# Substitutions in a minibinder against an actinomycete cupin domain

The target is an (S)-ureidoglycine aminohydrolase cupin domain-containing protein from Actinomycetes, and the binder has 64 residues.

Target sequence: MRQRLYVPDVTAGELAQSCPPGTSVVQGEPTAAYTEFGGDGDGDAVADDGLDIGLWEMTPGIVTDVEQDECFLVVAGEGSVTFEDGTTLALRPGTLVQLHEGERTTWTVIRTLRKVYVAGRIAH

Starting binder: EEEEEEEDDEDDEAEWYKEYMREGFEILAAFLEEKAEKSGNKEKNRKRKEYFDKFKEEVLEELQ

Predicted complex (target, then binder):
């Protein structure tokens, strides 16, 4: 029996999409879910400020993706991310990574990976 | 004297995780703060910070 104080947003496994746009599954049947912090649904009148902060999870599998500007911290799970130049970073709780717009990445998830992320297109 | 020079740290991954995680949250919080200032949405940014801080506390507490 686990705590469920944050069922709507943190651990419930509510899936936003199983394969987000721009993501291609290479192996397995990974699914992904995310929940935005501070987006409590009041938001059609709130200006799009280009900032997205929240929790993201992916179950085991291998996918490729094209990234946007983002910084994230892994809070649970195990895996790796490989960049287009072949650099591979291990992902484990405590790992902090910065991603840049346009980077093509391959994510290999061994145990359901959970990260808190800050991503955004900031208006100039 | 009781300086602790611990040389029998075989595999203290739990302590490493806690410290690394705390540092990671601080770096991410600074990144959030900078982006939030540029976004200018004061009310939404306050809520974002509240949720972020609450999540940080939850994670760090679980690592104890």

The site is a largely hydrophobic face of the target's strands, including I53, L73, V75, V116 and V118, bordered by loops bearing F37, D49 and P93. Two binder helices lie across it. All structures, and every gain, loss or neutral effect described here, are computed estimates rather than measurements.

Each variant is compared with the reference, the best design so far, and its substitutions are carried forward only where stated.

## F25Y + L28M

F25Y + L28M underperforms badly in silico. In the first helix, binder F25 rests on target L73, V75 and V116, and binder L28 on C71, V116 and V118. The variant has no reliable placement, perhaps because this greasy patch accommodates an added hydroxyl or a longer side chain poorly.

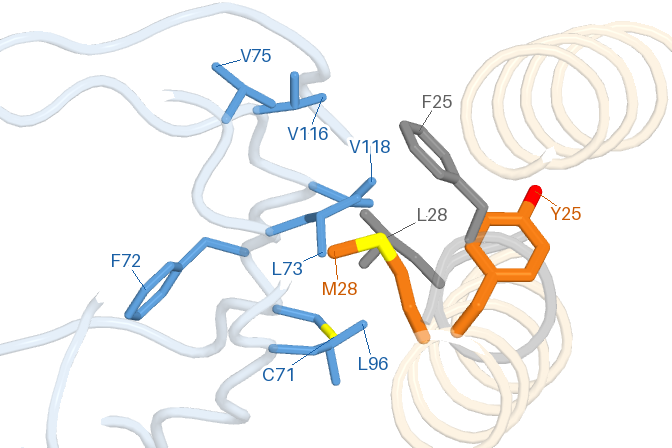
F25Y + L28M near target L73, V116 and V118, with old side chains gray, new ones orange and target residues blue. These views use one predicted model apiece and draw its polar contacts as dashes; the text goes by what most predictions agree on, which may be fewer bonds.

## F31I + F55W

F31I + F55W is expected to make little difference. Binder I31 keeps target C71 but loses V118. In the second helix, W55 retains target F37, L55 and V116 while trading V75 for G54. Both positions remain hydrophobic, which may explain the tolerance.

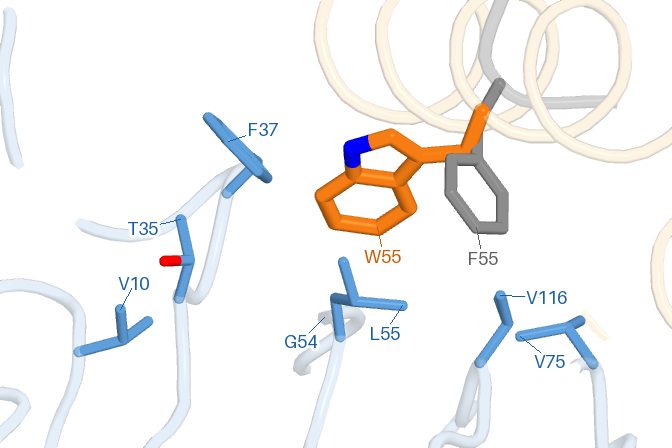
F55W beside target F37, G54, L55 and V116.

## M21E + Y51F

M21E + Y51F is far inferior by the score and cannot be positioned with confidence. Binder M21 covers target L73, V75, P93 and G94, where a carboxylate would lack a charged partner. That seems a likelier cost than removing the hydroxyl from binder Y51, which lies on target F37 and G38, but neither is isolated.

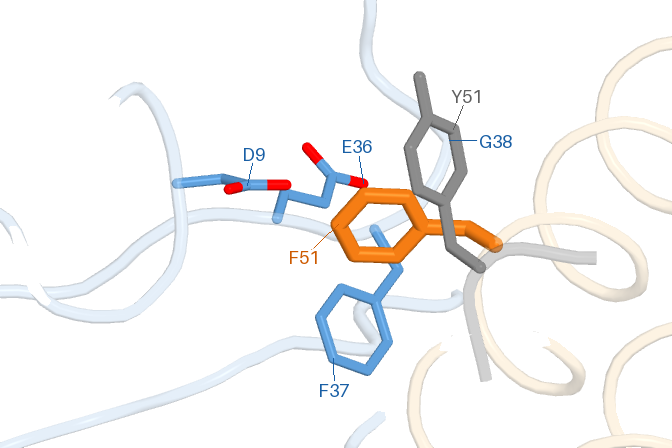
Y51F laid onto the earlier pose, near target F37 and G38.

## L32M + R48D

L32M + R48D is expected to hurt severely. Binder L32 contacts target I53, while binder R48 forms a salt bridge with D49, hydrogen-bonds to the L51 backbone and leans on L51 and I53. No dependable pose remains, plausibly because a short, negative aspartate cannot replace these interactions and would repel D49.

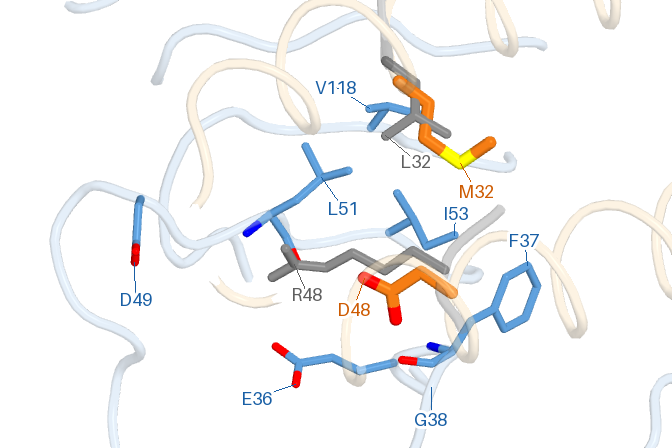
L32M + R48D near target D49, L51 and I53.

## F52L + E62S

With F52L + E62S, the score is essentially unchanged. Binder L52 meets target V118 instead of F37 and V116, and S62 only grazes target T11. Binder E58 and V59 gain target V10 while several other contacts lapse, suggesting an even exchange.

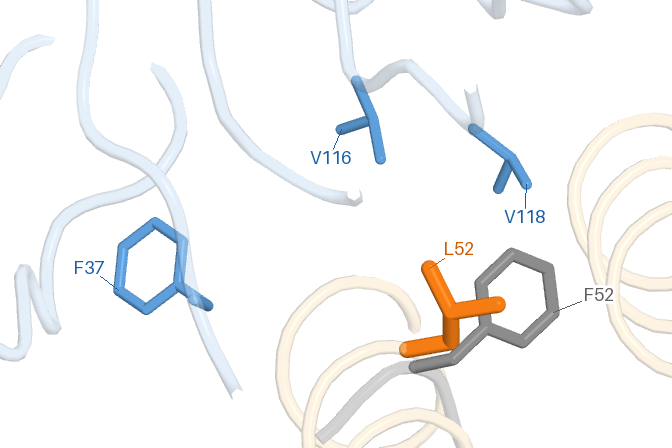
F52L among target F37, V116 and V118.

## G24Q + K35L

G24Q + K35L outperforms the reference in silico and replaces it. Binder G24 hardly reaches target L73 and L96, whereas Q24 lies against both and hydrogen-bonds to the G94 backbone. Binder L35 keeps target L51 but gives up I122, and M21 loses some packing. Filling the space beside glycine is a plausible benefit, though the leucine may also contribute.

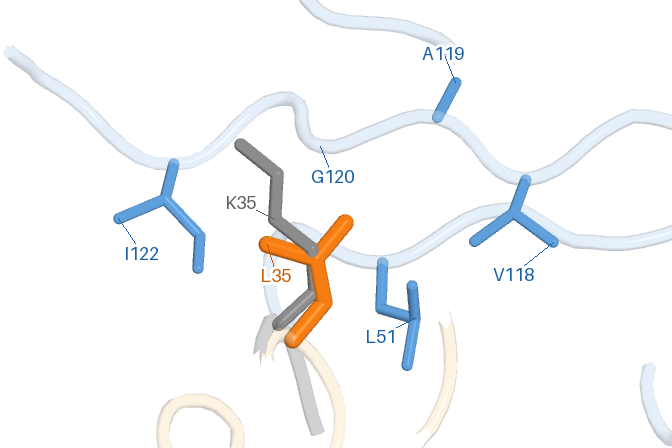
K35L near target L51 and I122.

## Y20Q + N41I

Y20Q + N41I underperforms by a wide margin in silico, leaving the binding mode uncertain. Binder Y20 lies over target G94, whose exposed backbone may suit a flat ring. N41, in the binder's connecting loop, only brushes target D49, but isoleucine could disturb that turn.

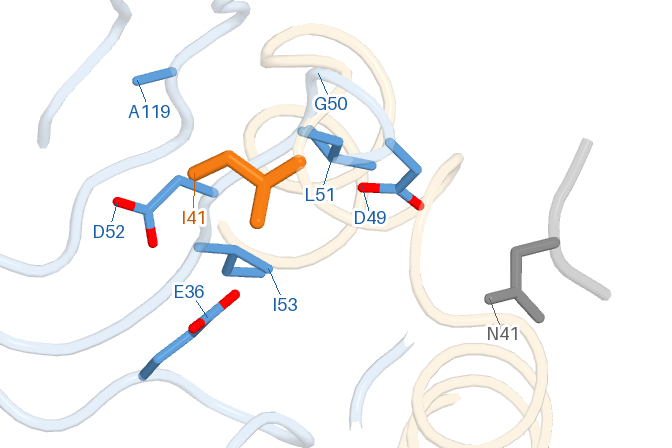
N41I laid onto the earlier pose, near target D49 and L51.

## F31Y + L63I

F31Y + L63I is superior by the score and is carried forward. Binder Y31 keeps target C71 and V118 but no longer contacts E70, and position 63 has no stable contact before or after. Binder E58 gains target P8. These small shifts do not clearly explain the improvement.

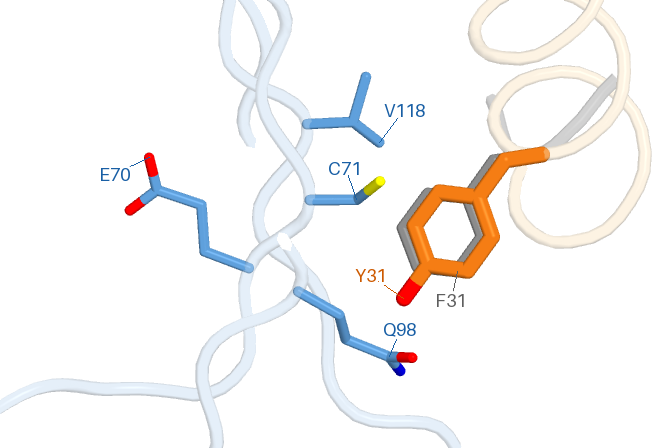
F31Y beside target E70, C71 and V118.

## F25R + I27V + E62R

F25R + I27V + E62R is expected to hurt greatly, and no credible pose emerges. In the reference, binder F25 contacts target L73, I27 contacts L96, and E62 contacts Y6. Bringing a charge onto the hydrophobic face at position 25 is the most evident liability.

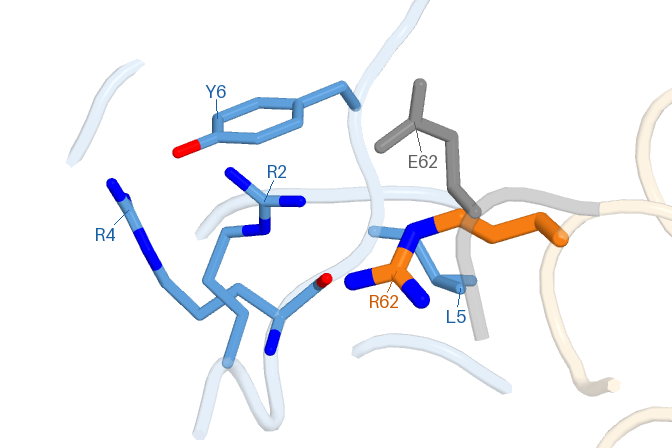
E62R laid onto the earlier pose, near target R4 and Y6.

## F25K + E58D

F25K + E58D proves much inferior by the score, with no well-defined placement. Lysine again puts a charge where binder F25 meets target L73. Shortening binder E58 could also cost its contacts with target P8 and T11.

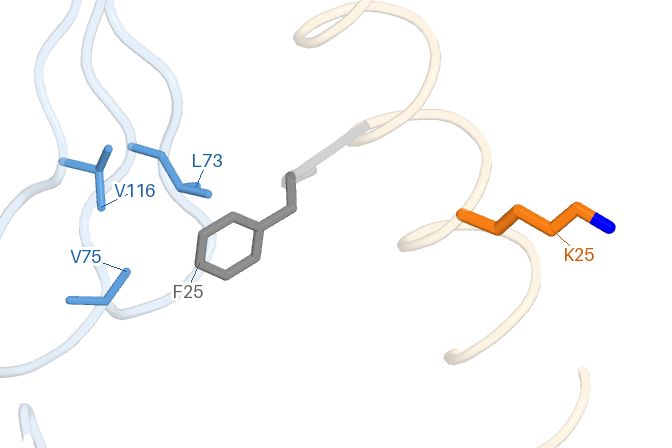
F25K laid onto the earlier pose, facing target L73, V75 and V116.

## E2Y + Y17R + K44R

E2Y + Y17R + K44R is expected to help and becomes the reference. Binder K44 only skims target E36 and G38. R44 forms salt bridges with E36 and D49, hydrogen-bonds to the G38 backbone and rests on V46, probably because its broad guanidinium can serve several acceptors.

Binder Y2 and R17 make no lasting contact, and hydrogen bonds from positions 17 and 20 to the target backbone disappear, while M21 and F25 regain packing. R44 is the likeliest contributor, although it is not tested alone.

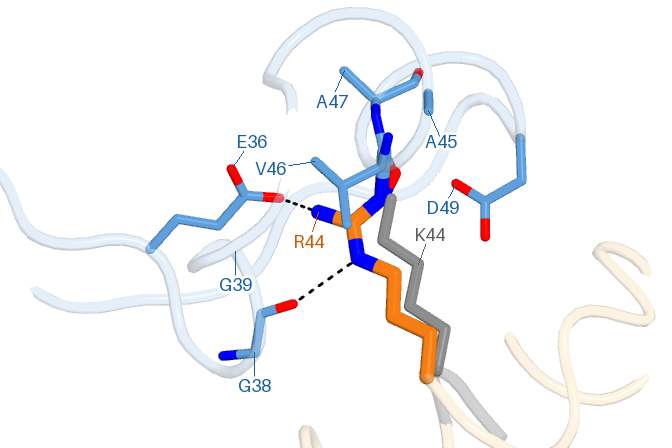
K44R among target E36, G38, V46 and D49.

## R48W + V59I

R48W + V59I underperforms sharply in silico and yields no trustworthy pose. Tryptophan is bulky and cannot reproduce the salt bridge from binder R48 to target D49. The extra methyl group at binder position 59, which contacts target V75, seems the milder change.

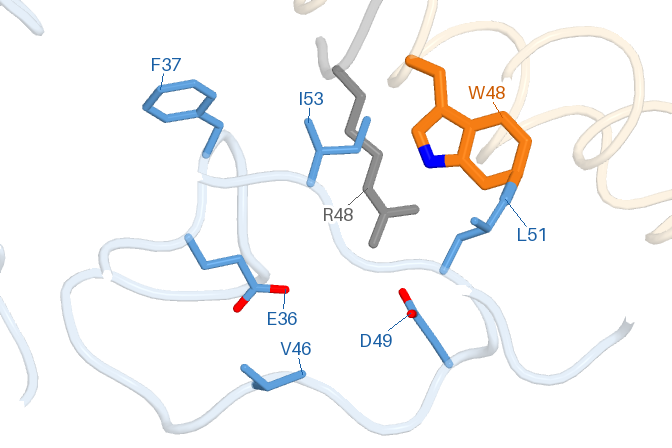
R48W near target D49, L51 and I53.

## Y20M + L28K

By the score, Y20M + L28K is far inferior. The binder loses its ring over target G94, and lysine replaces a leucine surrounded by target C71, L96, V116 and V118. The cost of burying that charge may explain why the pose becomes unreliable.

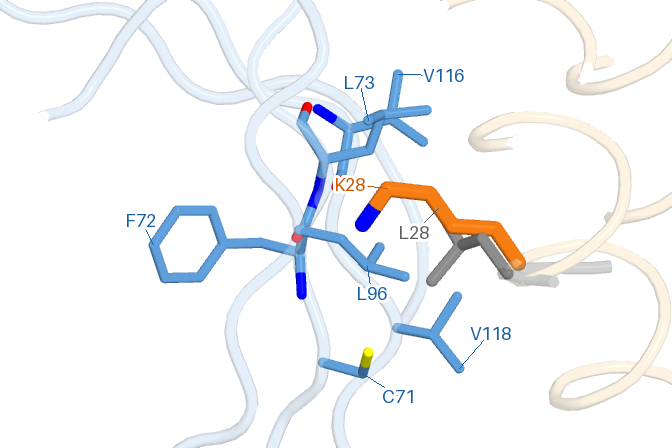
L28K laid onto the earlier pose, near target C71, L96, V116 and V118.

## Q24L + R44E + Y51M

Q24L + R44E + Y51M is expected to hurt substantially, and its placement is unresolved. Leucine cannot supply binder Q24's hydrogen bond to target G94. Glutamate reverses the charge facing target E36 and D49, and methionine removes the ring on target F37 and G38. Any of these could contribute.

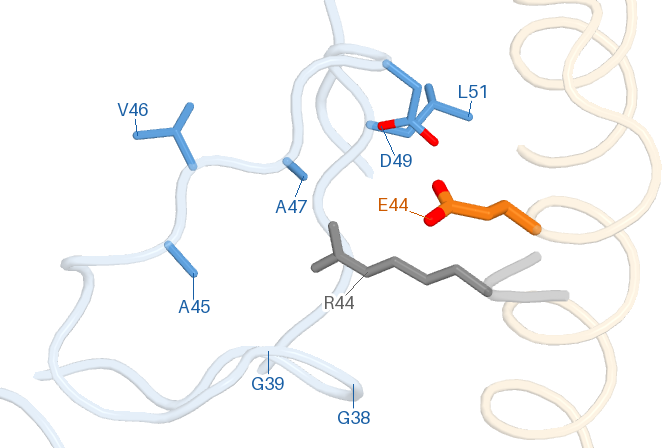
R44E near target G38, V46 and D49.

## L35K + S39Y

L35K + S39Y performs about as well as the reference in silico. Binder K35 keeps target L51 but loses I122, which Y39 now contacts in place of D49. The backbone of binder G40 and N41 gains hydrogen bonds to D49, and R48 gains a salt bridge to target E36. This edge appears to accept alternative arrangements.

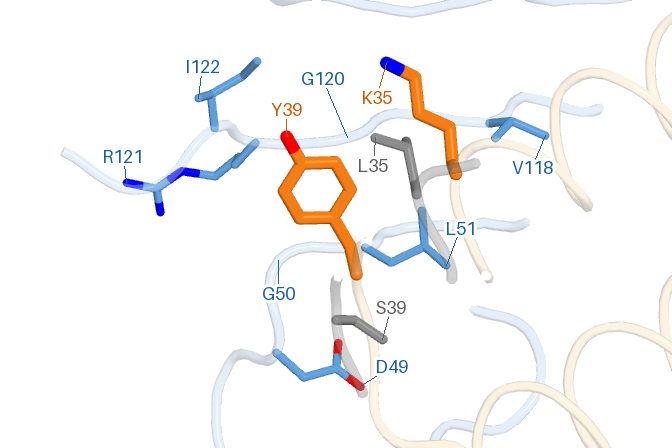
L35K + S39Y near target D49, L51 and I122.

## F25L + R44M

F25L + R44M is markedly inferior by the score. Binder L25 reaches only target L73, losing V75 and V116, and binder F52 also loses V116. M44 forms no salt bridges and just grazes target G38 and A47. Both the hydrophobic center and the charged edge lose contacts, so the cost cannot be assigned to either alone.

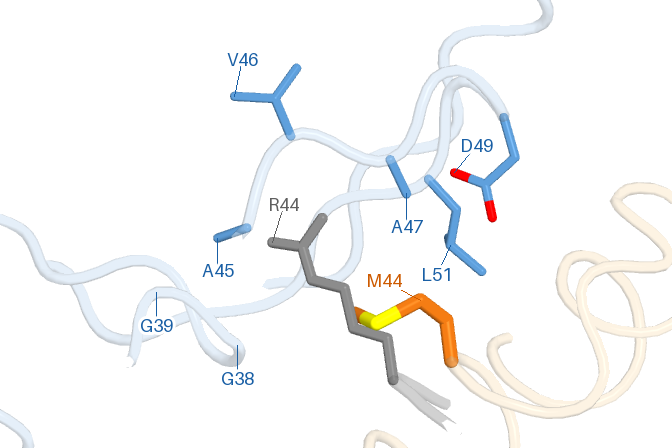
R44M near target G38, A47 and D49.

## I27V + Y31H

I27V + Y31H is expected to have a neutral effect. Binder V27 still meets target L96, and H31 still meets C71 and V118, so smaller side chains appear sufficient. This also suggests that I27V is not the main liability in F25R + I27V + E62R.

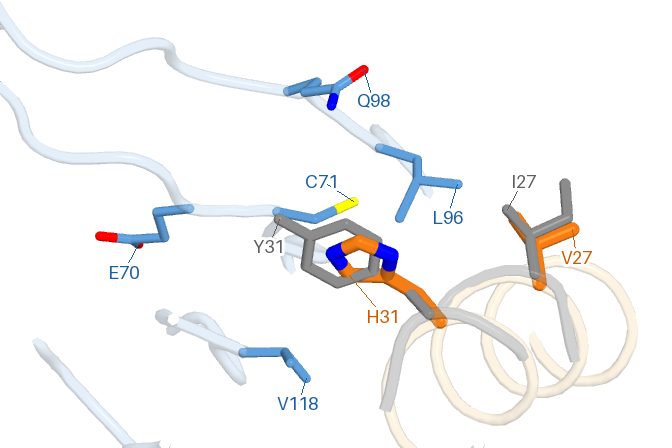
I27V + Y31H beside target C71, L96 and V118.

## F55Y + E58R

F55Y + E58R outperforms the reference in silico and is retained. Binder Y55 preserves the packing on target F37, L55, V75 and V116 and adds a hydrogen bond to R114. Position 58 has no persistent contact before or after. The hydroxyl, which phenylalanine and tryptophan lack, is therefore the more apparent explanation, though R58 may act indirectly.

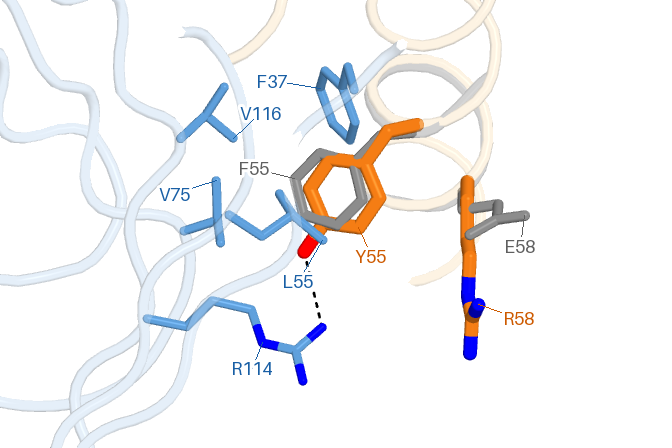
F55Y + E58R with target F37, L55, V75, R114 and V116.

## The final design

The best design overall carries E2Y + Y17R + G24Q + F31Y + K35L + K44R + F55Y + E58R + L63I. It is far superior to the start by the score, and its interface is predicted with confidence.

Final binder: EYEEEEEDDEDDEAEWRKEYMREQFEILAAYLEELAEKSGNKERNRKRKEYFDKYKERVLEEIQ

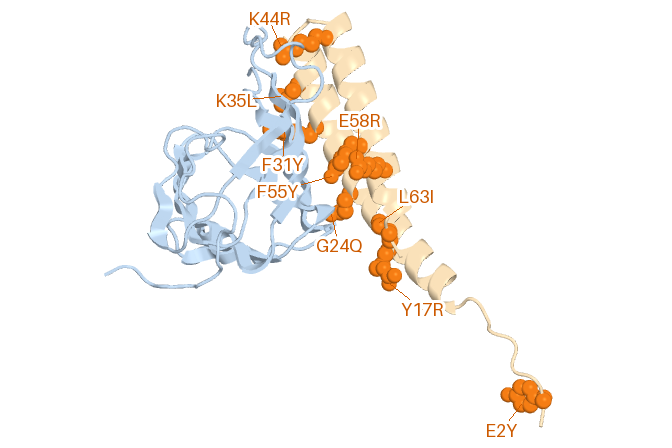
The final complex, with the target pale blue, the binder pale orange and side chains that differ from the start as orange spheres.

## What the predictions favor for this target

The predictions favor a hydrophobic center, with binder M21, F25 and L28 covering target L73, V75, V116 and V118. Every variant replacing one of these fares much worse, although always alongside other substitutions. The same holds for the binder's tyrosines over target glycines, Y20 on G94 and Y51 on G38.

Around that center, the favored polar groups have specific partners. Binder R44 and R48 face the acidic edge formed by target E36 and D49, Q24 reaches the target G94 backbone, and Y55 combines packing with a hydrogen bond to target R114. Binder positions 27, 31, 35, 39 and 52 allow more variety, apparently provided that they still supply some packing.

The changes to avoid are charges at binder positions 21, 25 and 28, smaller or more polar replacements for F25, loss of the tyrosines at 20 and 51, and neutral or acidic residues at 44 and 48.